Designing a minibinder for a GNAT acetyltransferase

The surface this binder covers is a patch of helices and loops on an acetyltransferase (GNAT) domain-containing protein from Bacillota. Acidic side chains lie across it, mixed with lysines, tyrosines and aliphatic residues. The 70-residue minibinder meets it with two helices and a terminal loop. All structures and outcomes here are computed predictions, untested by experiment.

Target sequence: MLFDVDGFYVDLVEYKDLDEIVDVYNSNKNFLMVHLDAYKVDHEWLINDIKDMKEAGFYSCKIIEGPSQKIVGIMDFKLGEETYLSLLMIHDSLKSKGLGNLIFKAFEEYVISQKSKFIKIDVVTNYDKSVFDFWINNGFIRGESIKLSWGEVSLDGISMKKSLN

Starting binder sequence: SSKERELAMLRRELRRLRRQYRDLFRMFRSGGLSDEERAAIQAEIDRVDAESDEVQERFRALFDELGEEF

Predicted structure:
């Protein structure tokens, strides 16, 4: 277990988790269309994605609701003085209940304990205004326009950064 | 081994099916389609979806049997 908050906990993904993680991705159709140019993903795609992230030094994580032991979300990040949070995704059935904010605040505390000074994210510019607003409301500051690669897809995005001090 | 070769074949099939799915969705969302064209594309999406589910089940079973991990 990497960290926990209010009966939810975050841990590294395991092979037994693949069905539930595929379901989290596939519950987020707009994310898939915009970021992956895809309608759905499968086990083979996910295995390759996790292997690629691990080789790049990322933590590939599941978000678990303790009482039910269900995977309710996923989170990918690479620790450093400037921690890069590449993905925070909540199962669509659980969106708009403050869970994303709850997990992010606990994650912030966790990376501070790991000696991070900053968190960096990249946001696709033509995706979802509420996602951009979420990060603004969490204290991120808009930075440079960038090109993003997500698998085979190239996208226009904005770098955003938060100081942890 | 023959099981490792089968796993590799299933991986290629799943990658092919994902590309077909993506291409069909691009066509489905494009403007200028007749109702008949839409129905035809939807039918093909459904067929590819069913085939993908079957291949995924075989892939998962064999991946698990071989003790593969990430």

At the start, the binder's first helix presents arginines to target Asp37, Asp42 and Glu44. Its second helix runs past target Lys40, His43, Ile47 and Tyr15, and its last residue, Phe70, settles near target Leu18 and Ile50. Each step alters the best design so far and is compared with it.

Step 1. Binder arginine 11, in the first helix, changes to tyrosine. By the model's reckoning, the variant is a weaker binder than the starting design. Arg11 rests against target Glu44, whereas the tyrosine variant cannot be placed with confidence. A bulky neutral ring may suit this acidic neighbour poorly, but there are no reliable contacts to confirm that. Arg11 stays.

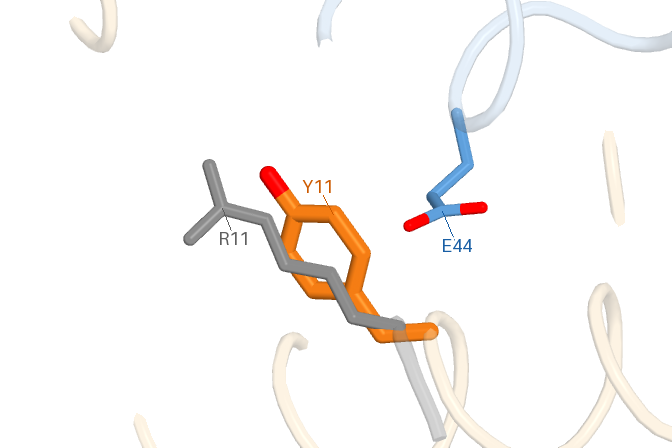
Arginine 11 to tyrosine beside target Glu44, with the old side chain gray, the new one orange and target residues blue. Here and below, any dashes link polar atoms that lie close in one sampled model; a bond that most other predictions lack is treated as absent in the text.

Step 2. Serine 52 to histidine, in the binder's second helix, gives a variant predicted to bind the target better. The short serine only grazes target Asp42, while histidine lies against it and forms a hydrogen bond. Longer reach combined with a polar ring probably explains the gain. His52 is carried forward.

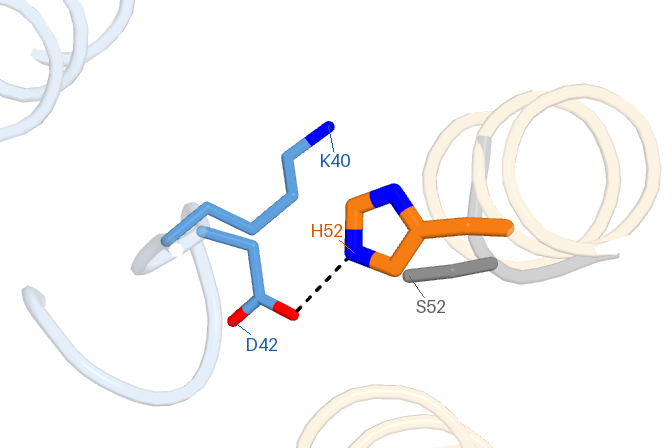
Serine 52 to histidine, with target Lys40 and Asp42.

Step 3. If the binder's new histidine 52 changes to glutamine, the best design so far is expected to remain the better binder. Glutamine keeps the hydrogen bond to target Asp42 but loses the packing. Elsewhere, binder Asp53 gains a salt bridge to target Lys40, and binder Asp64 loses its hydrogen bond to target Tyr15. The ring's fit seems to matter beyond hydrogen bonding alone, and His52 stays.

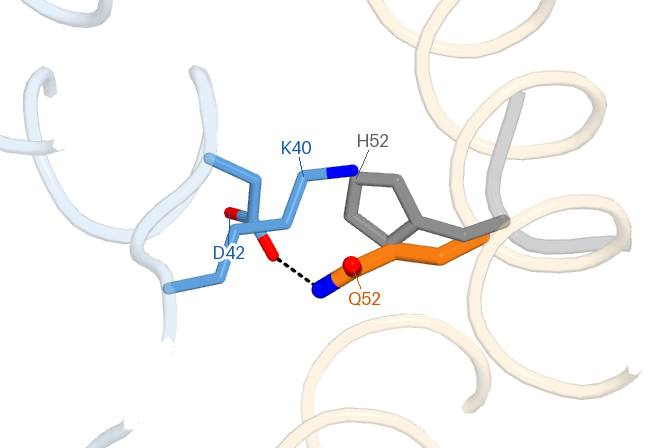
Histidine 52 to glutamine, with target Lys40 and Asp42.

Step 4. Introducing leucine 14 to tyrosine in the binder's first helix is predicted to lower binding. Leucine touches target Glu44, and tyrosine reaches target Asp42 as well. However, binder Arg15 loses its salt bridge to that glutamate, and binder Arg18 stops packing against that aspartate. The larger ring may disturb useful neighbours. Leu14 is retained.

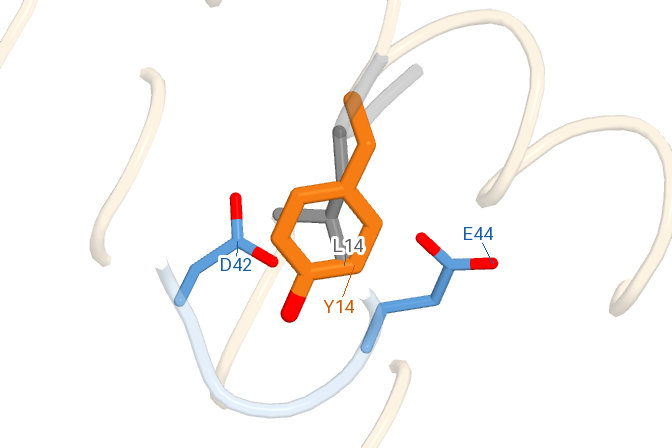
Leucine 14 to tyrosine, with target Asp42 and Glu44.

Step 5. Binder glutamine 56, in the second helix, changes to glutamate. The model rates this variant a stronger binder than the best design so far. Both residues lie against target Asp42 and His43 and hydrogen-bond to the histidine's backbone, but glutamate also bonds to its side chain. That apparently outweighs the like charge near Asp42 and the loss of contact between binder Phe59 and target His43. Glu56 is adopted.

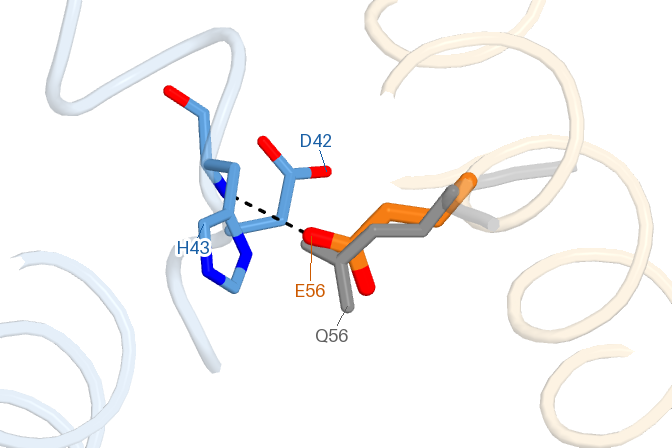
Glutamine 56 to glutamate, with target Asp42 and His43.

Step 6. Glutamate 56 to lysine and phenylalanine 59 to isoleucine, both in the binder's second helix, give a variant predicted to bind far worse. Beforehand, Glu56 hydrogen-bonds to target His43 and Phe59 covers target Glu44 and Ile47; afterwards, no dependable binding arrangement emerges. Either the charge reversal or the lost ring could be responsible. Neither substitution is kept.

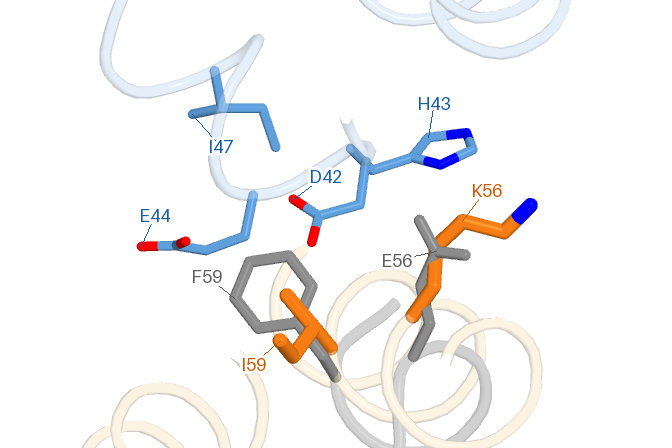
Glutamate 56 to lysine and phenylalanine 59 to isoleucine, with target Asp42, His43, Glu44 and Ile47.

Step 7. If binder arginine 11 changes to asparagine, the best design so far is expected to remain the stronger binder. In the current structure, Arg11 forms a salt bridge with target Glu44 and a hydrogen bond with target Asn48, though it sits near the target's positive Lys51. Asparagine retains only the packing against Glu44. Losing the polar links with nothing in return may explain the drop. Arg11 stays.

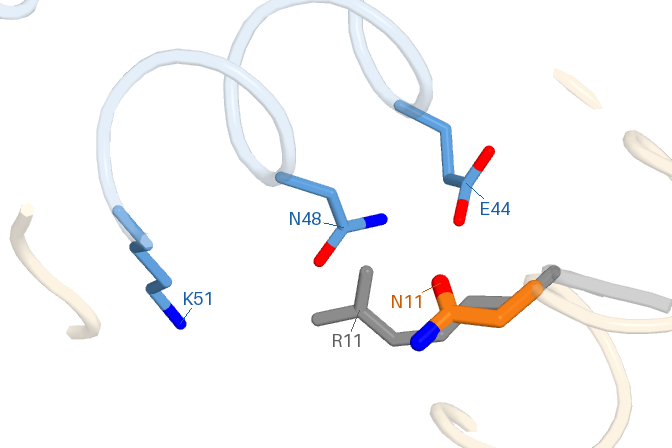
Arginine 11 to asparagine, with target Glu44, Asn48 and Lys51.

Step 8. Introducing arginine 11 to alanine and arginine 26 to histidine, both in the binder's first helix, is predicted to raise binding. Ala11 still touches target Glu44, shedding both arginine's polar links and its like charge near target Lys51. His26 replaces a salt bridge to target Asp37 with a hydrogen bond. Asparagine also removed the charge at position 11, so relief of repulsion seems insufficient as an explanation. Both substitutions go forward, their separate contributions unknown.

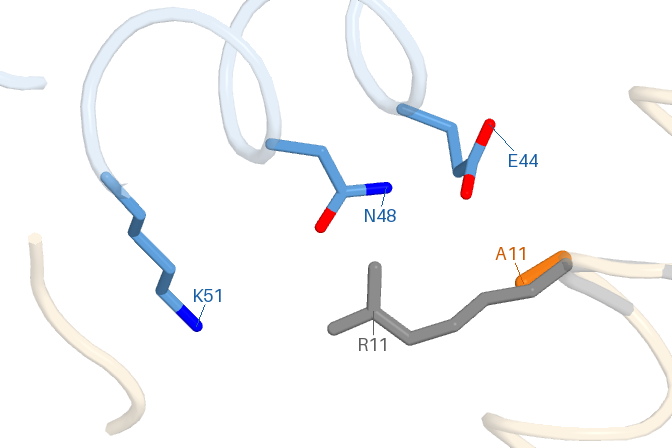
Arginine 11 to alanine, with target Glu44, Asn48 and Lys51.

Step 9. Binder tyrosine 21 changes to lysine, and phenylalanine 59 to lysine. By the model's reckoning, this is a far weaker binder. Tyr21, in the first helix, leans on target Tyr39 and Lys40, and Phe59 on target Glu44 and Ile47. The variant has no trustworthy placement. Putting charges in place of packed rings on both helices is plausibly costly, though the effects cannot be separated. Both are discarded.

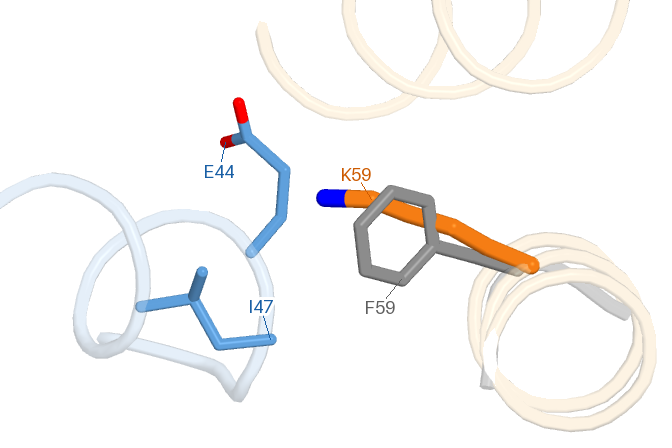
Phenylalanine 59 to lysine, with the variant laid onto the earlier design's pose beside target Glu44 and Ile47.

Step 10. The binder variant combining arginine 18 to serine with phenylalanine 70 to asparagine is predicted to bind worse. From the first helix, Arg18 forms salt bridges with target Asp42 and Glu44 and rests on Trp45; serine merely brushes Asp42. The terminal Phe70 nestles among target residues including Tyr15, Leu18 and Ile50; asparagine finds no lasting contact. Binder Arg29 gains contact with target Tyr39, but binder Arg22 loses its salt bridge to target Asp37. Either substitution could explain the decline, and neither is kept.

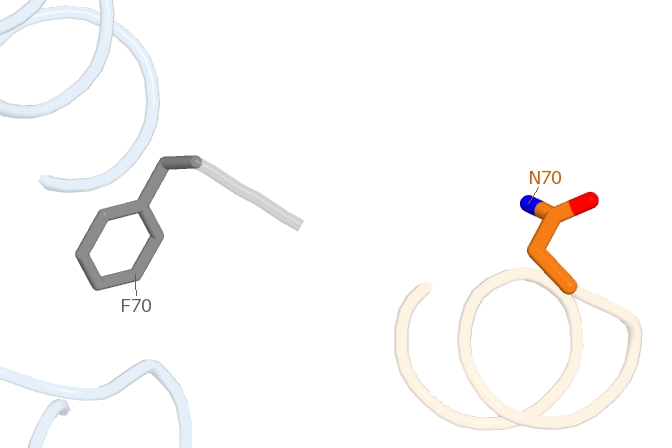
Phenylalanine 70 to asparagine, with the old binder laid onto the new pose and no target residue near enough to draw.

Step 11. If arginine 22 to glutamate and aspartate 49 to asparagine go ahead, one on each binder helix, the best design so far is expected to be much the better binder. Position 22 gives up its salt bridge with target Asp37 and lies against target Ala38 and Tyr39 instead. At position 49, a salt bridge to target Lys40 becomes a hydrogen bond. Each substitution removes a pairing of opposite charges, a likely source of the loss. Both are dropped.

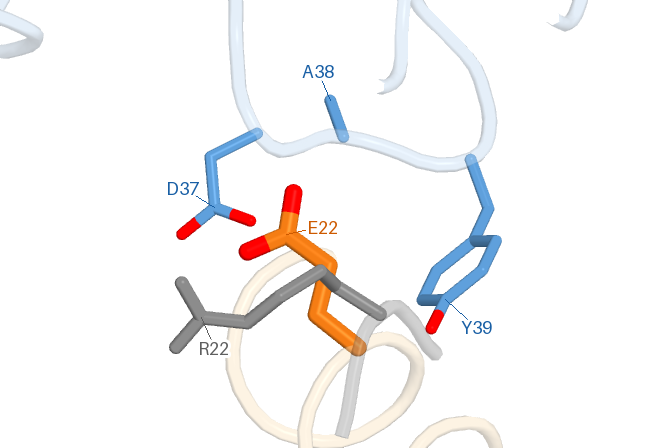
Arginine 22 to glutamate, with target Asp37, Ala38 and Tyr39.

Step 12. Introducing arginine 60 to lysine and aspartate 64 to glutamate in the binder's second helix raises predicted binding. Lys60 preserves the salt bridge to target Asp19 and the contact with target His43. Glu64 preserves the hydrogen bond and packing with target Tyr15. Charges and partners are unchanged, so the contacts do not explain the gain. Both are carried forward.

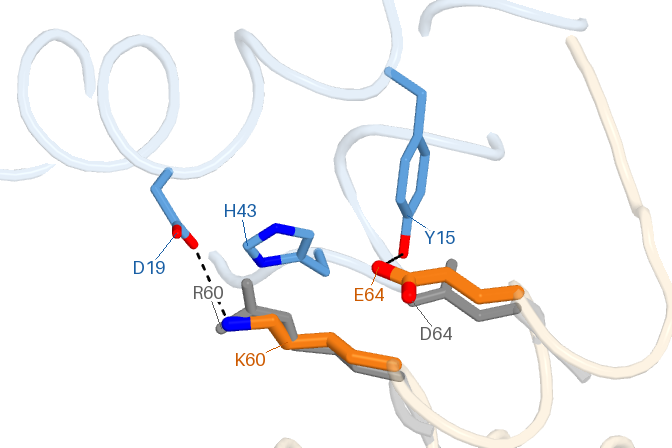
Arginine 60 to lysine and aspartate 64 to glutamate, with target Tyr15, Asp19 and His43.

Step 13. Binder glutamate 64 changes to glutamine. The model judges the variant about as good a binder as the best design so far. Glutamate hydrogen-bonds to target Tyr15 and rests against it, while glutamine hardly reaches it, suggesting that this contact contributes little here. Glu64 stays.

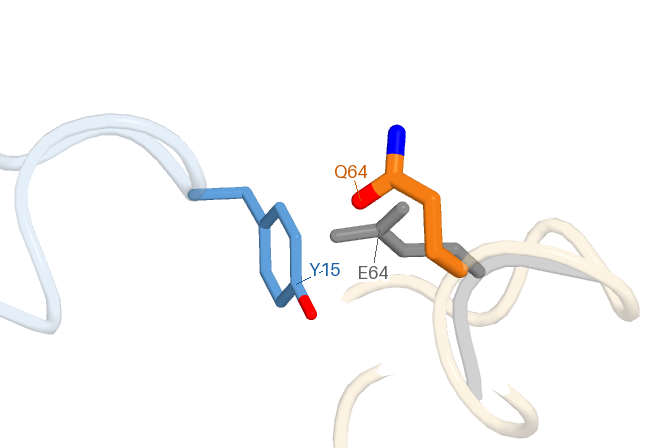
Glutamate 64 to glutamine, with target Tyr15.

Step 14. The binder variant with phenylalanine 63 to tyrosine and glutamate 69 to lysine is predicted to bind about equally well. Either ring at position 63, in the second helix, sits against target Tyr15 and Ile47. Loop position 69 only skims target Lys51, whichever charge it carries. The added hydroxyl and the peripheral charge reversal appear tolerated together, but neither is adopted.

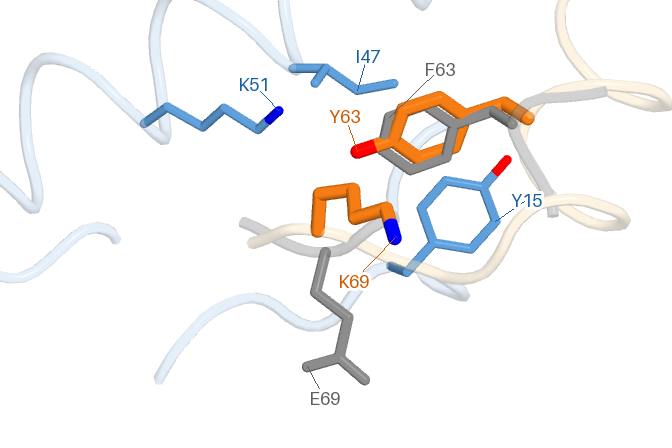
Phenylalanine 63 to tyrosine and glutamate 69 to lysine, with target Tyr15, Ile47 and Lys51.

Step 15. If binder arginine 29 changes to histidine and phenylalanine 63 to leucine, the best design so far is expected to keep its advantage. Position 29, in the first helix, loses its hold on target Met33, while Leu63 still meets target Tyr15 and Ile47. Binder Arg15, His52 and Glu68 gain contacts, but binder Glu64 stops packing against target Tyr15, and binder Phe70 against target Lys51. The smaller side chains may shift the fit, with neither clearly to blame. Both are set aside.

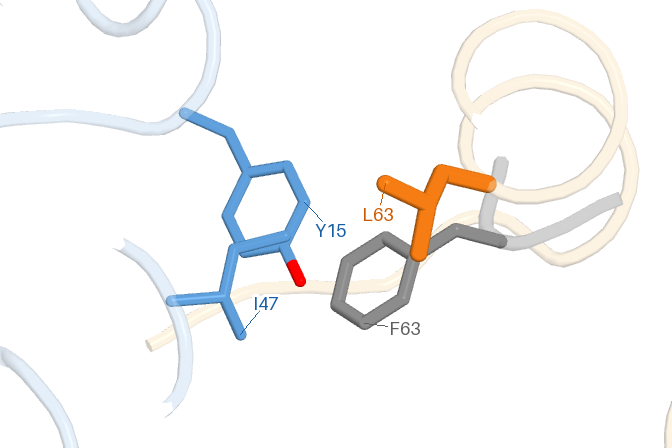
Phenylalanine 63 to leucine, with target Tyr15 and Ile47.

Step 16. Introducing histidine 52 to lysine and phenylalanine 59 to aspartate into the binder is predicted to lower binding sharply. His52 hydrogen-bonds to target Asp42, and Phe59 lies across target His43, Glu44 and Ile47; with both replaced, the model cannot settle on a complex. Aspartate would put negative charge beside a glutamate and a hydrophobic isoleucine, a plausible mismatch, although losing His52 may also matter. Neither is kept.

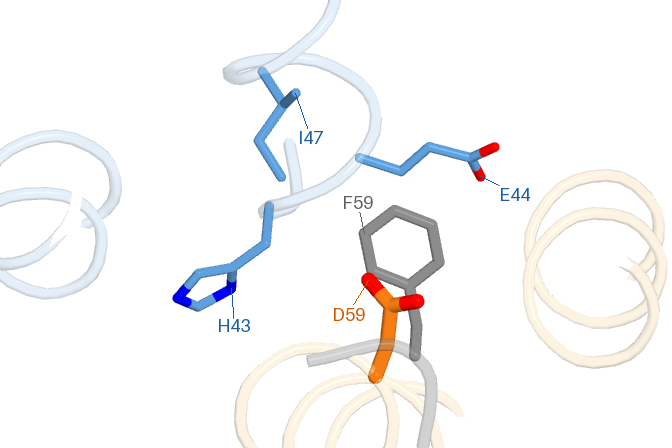
Phenylalanine 59 to aspartate, with target His43, Glu44 and Ile47.

Step 17. Binder tyrosine 21 changes to leucine. By the model's reckoning, the variant is a stronger binder than the best design so far. Leucine keeps the packing against target Tyr39 and Lys40. In addition, binder Ile45 now reaches target Tyr39, and target Lys40 gains a hydrogen bond with binder His52 and a salt bridge with binder Asp53. The smaller hydrophobic side chain may let the second helix settle closer. Leu21 is carried forward.

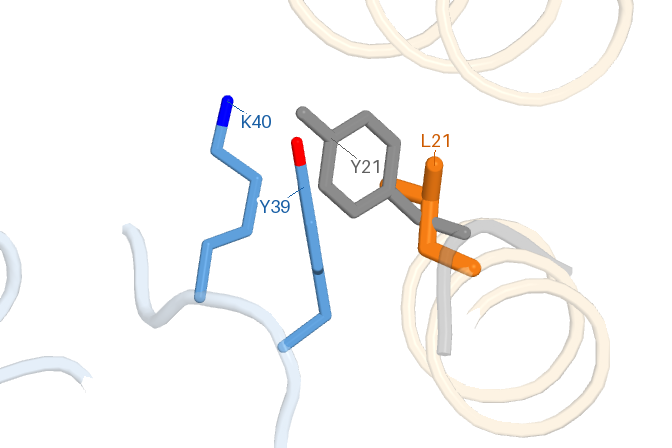
Tyrosine 21 to leucine, with target Tyr39 and Lys40.

Step 18. The binder variant with leucine 14 to arginine and glutamate 64 to aspartate is predicted to bind far worse. Leu14 touches target Glu44 and Glu64 touches target Tyr15, but the variant's position is too uncertain to assign contacts. Earlier designs accommodate Asp64, which casts suspicion on Arg14 despite its acidic surroundings, though this step does not isolate it. Both are discarded.

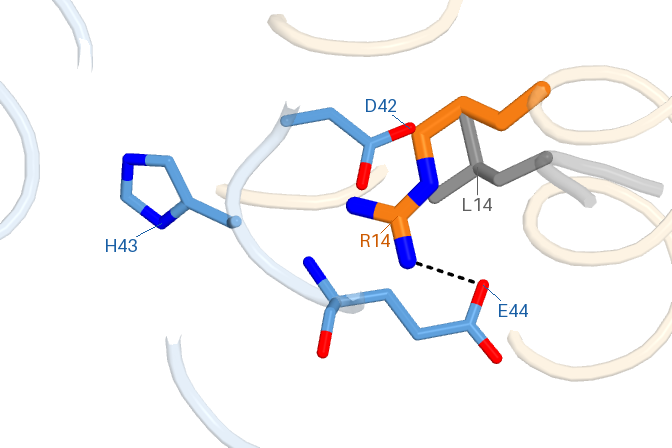
Leucine 14 to arginine, with target Asp42, His43 and Glu44.

Step 19. If binder arginine 22 changes to methionine, the best design so far is expected to be roughly matched. Here Arg22 rests against target Asp37 without a salt bridge, and methionine extends that contact to target Ala38 and Tyr39. Binder Arg29 gains contact with target Met33, while binder Phe70 loses it with target Ile47. A long neutral side chain seems sufficient at this position, but Arg22 stays.

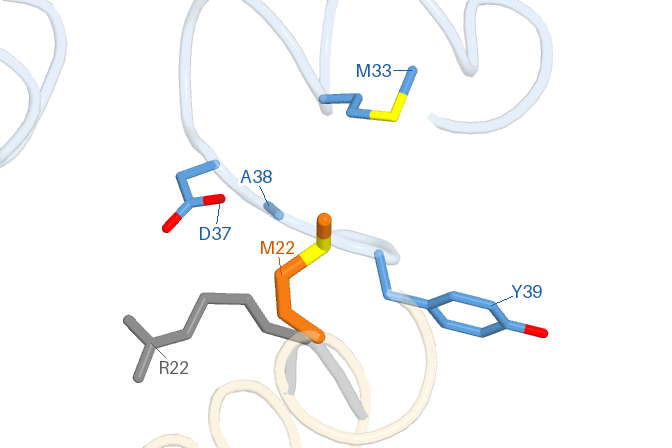
Arginine 22 to methionine, with target Met33, Asp37, Ala38 and Tyr39.

The best design overall comes from step 17 and carries Ala11, Leu21, His26, His52, Glu56, Lys60 and Glu64. It is predicted to bind far better than the starting design, and its interface is modelled with confidence.

Final binder sequence: SSKERELAMLARELRRLRRQLRDLFHMFRSGGLSDEERAAIQAEIDRVDAEHDEVEERFKALFEELGEEF

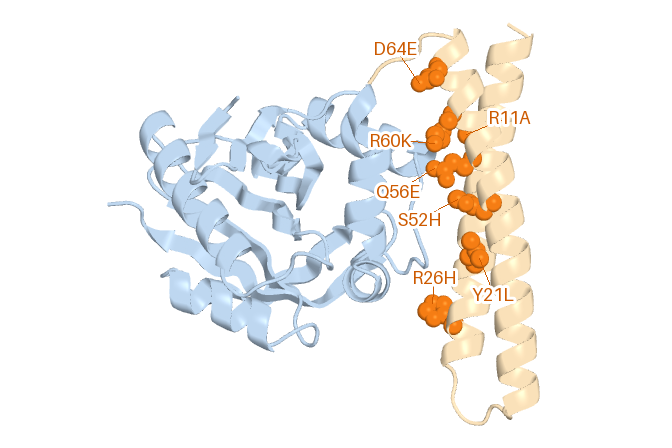
The whole final complex, with the target pale blue, the binder pale orange and side chains that differ from the start as orange spheres.

The predictions favor a binder that combines hydrophobic packing with well-placed polar groups. At one end, binder Phe59, Phe63 and Phe70 cover the target surface around Tyr15, Ile47 and Ile50, with tyrosine apparently acceptable at position 63. At the other, binder Leu21, Phe25 and Ile45 gather around target Tyr39, and leucine is preferred to tyrosine at position 21.

Among the polar contacts, the predictions favor binder His52 against target Asp42 and binder Glu56 against target His43, each supported by a single substitution. The favored design also pairs binder Arg15 and Arg18 with the target's acidic Asp42 and Glu44 patch, binder Asp49 and Asp53 with target Lys40, and binder Lys60 with target Asp19. Binder Ala11 with His26, and Lys60 with Glu64, are supported only as pairs.

The predictions argue against tyrosine or asparagine at binder position 11, glutamine at 52, and replacing Leu14 with something larger. Less certainly, because the substitutions come in combination, they argue against removing the rings at 59, 63 and 70, shortening Arg18, neutralizing Asp49, or placing an acid at position 22 beside target Asp37.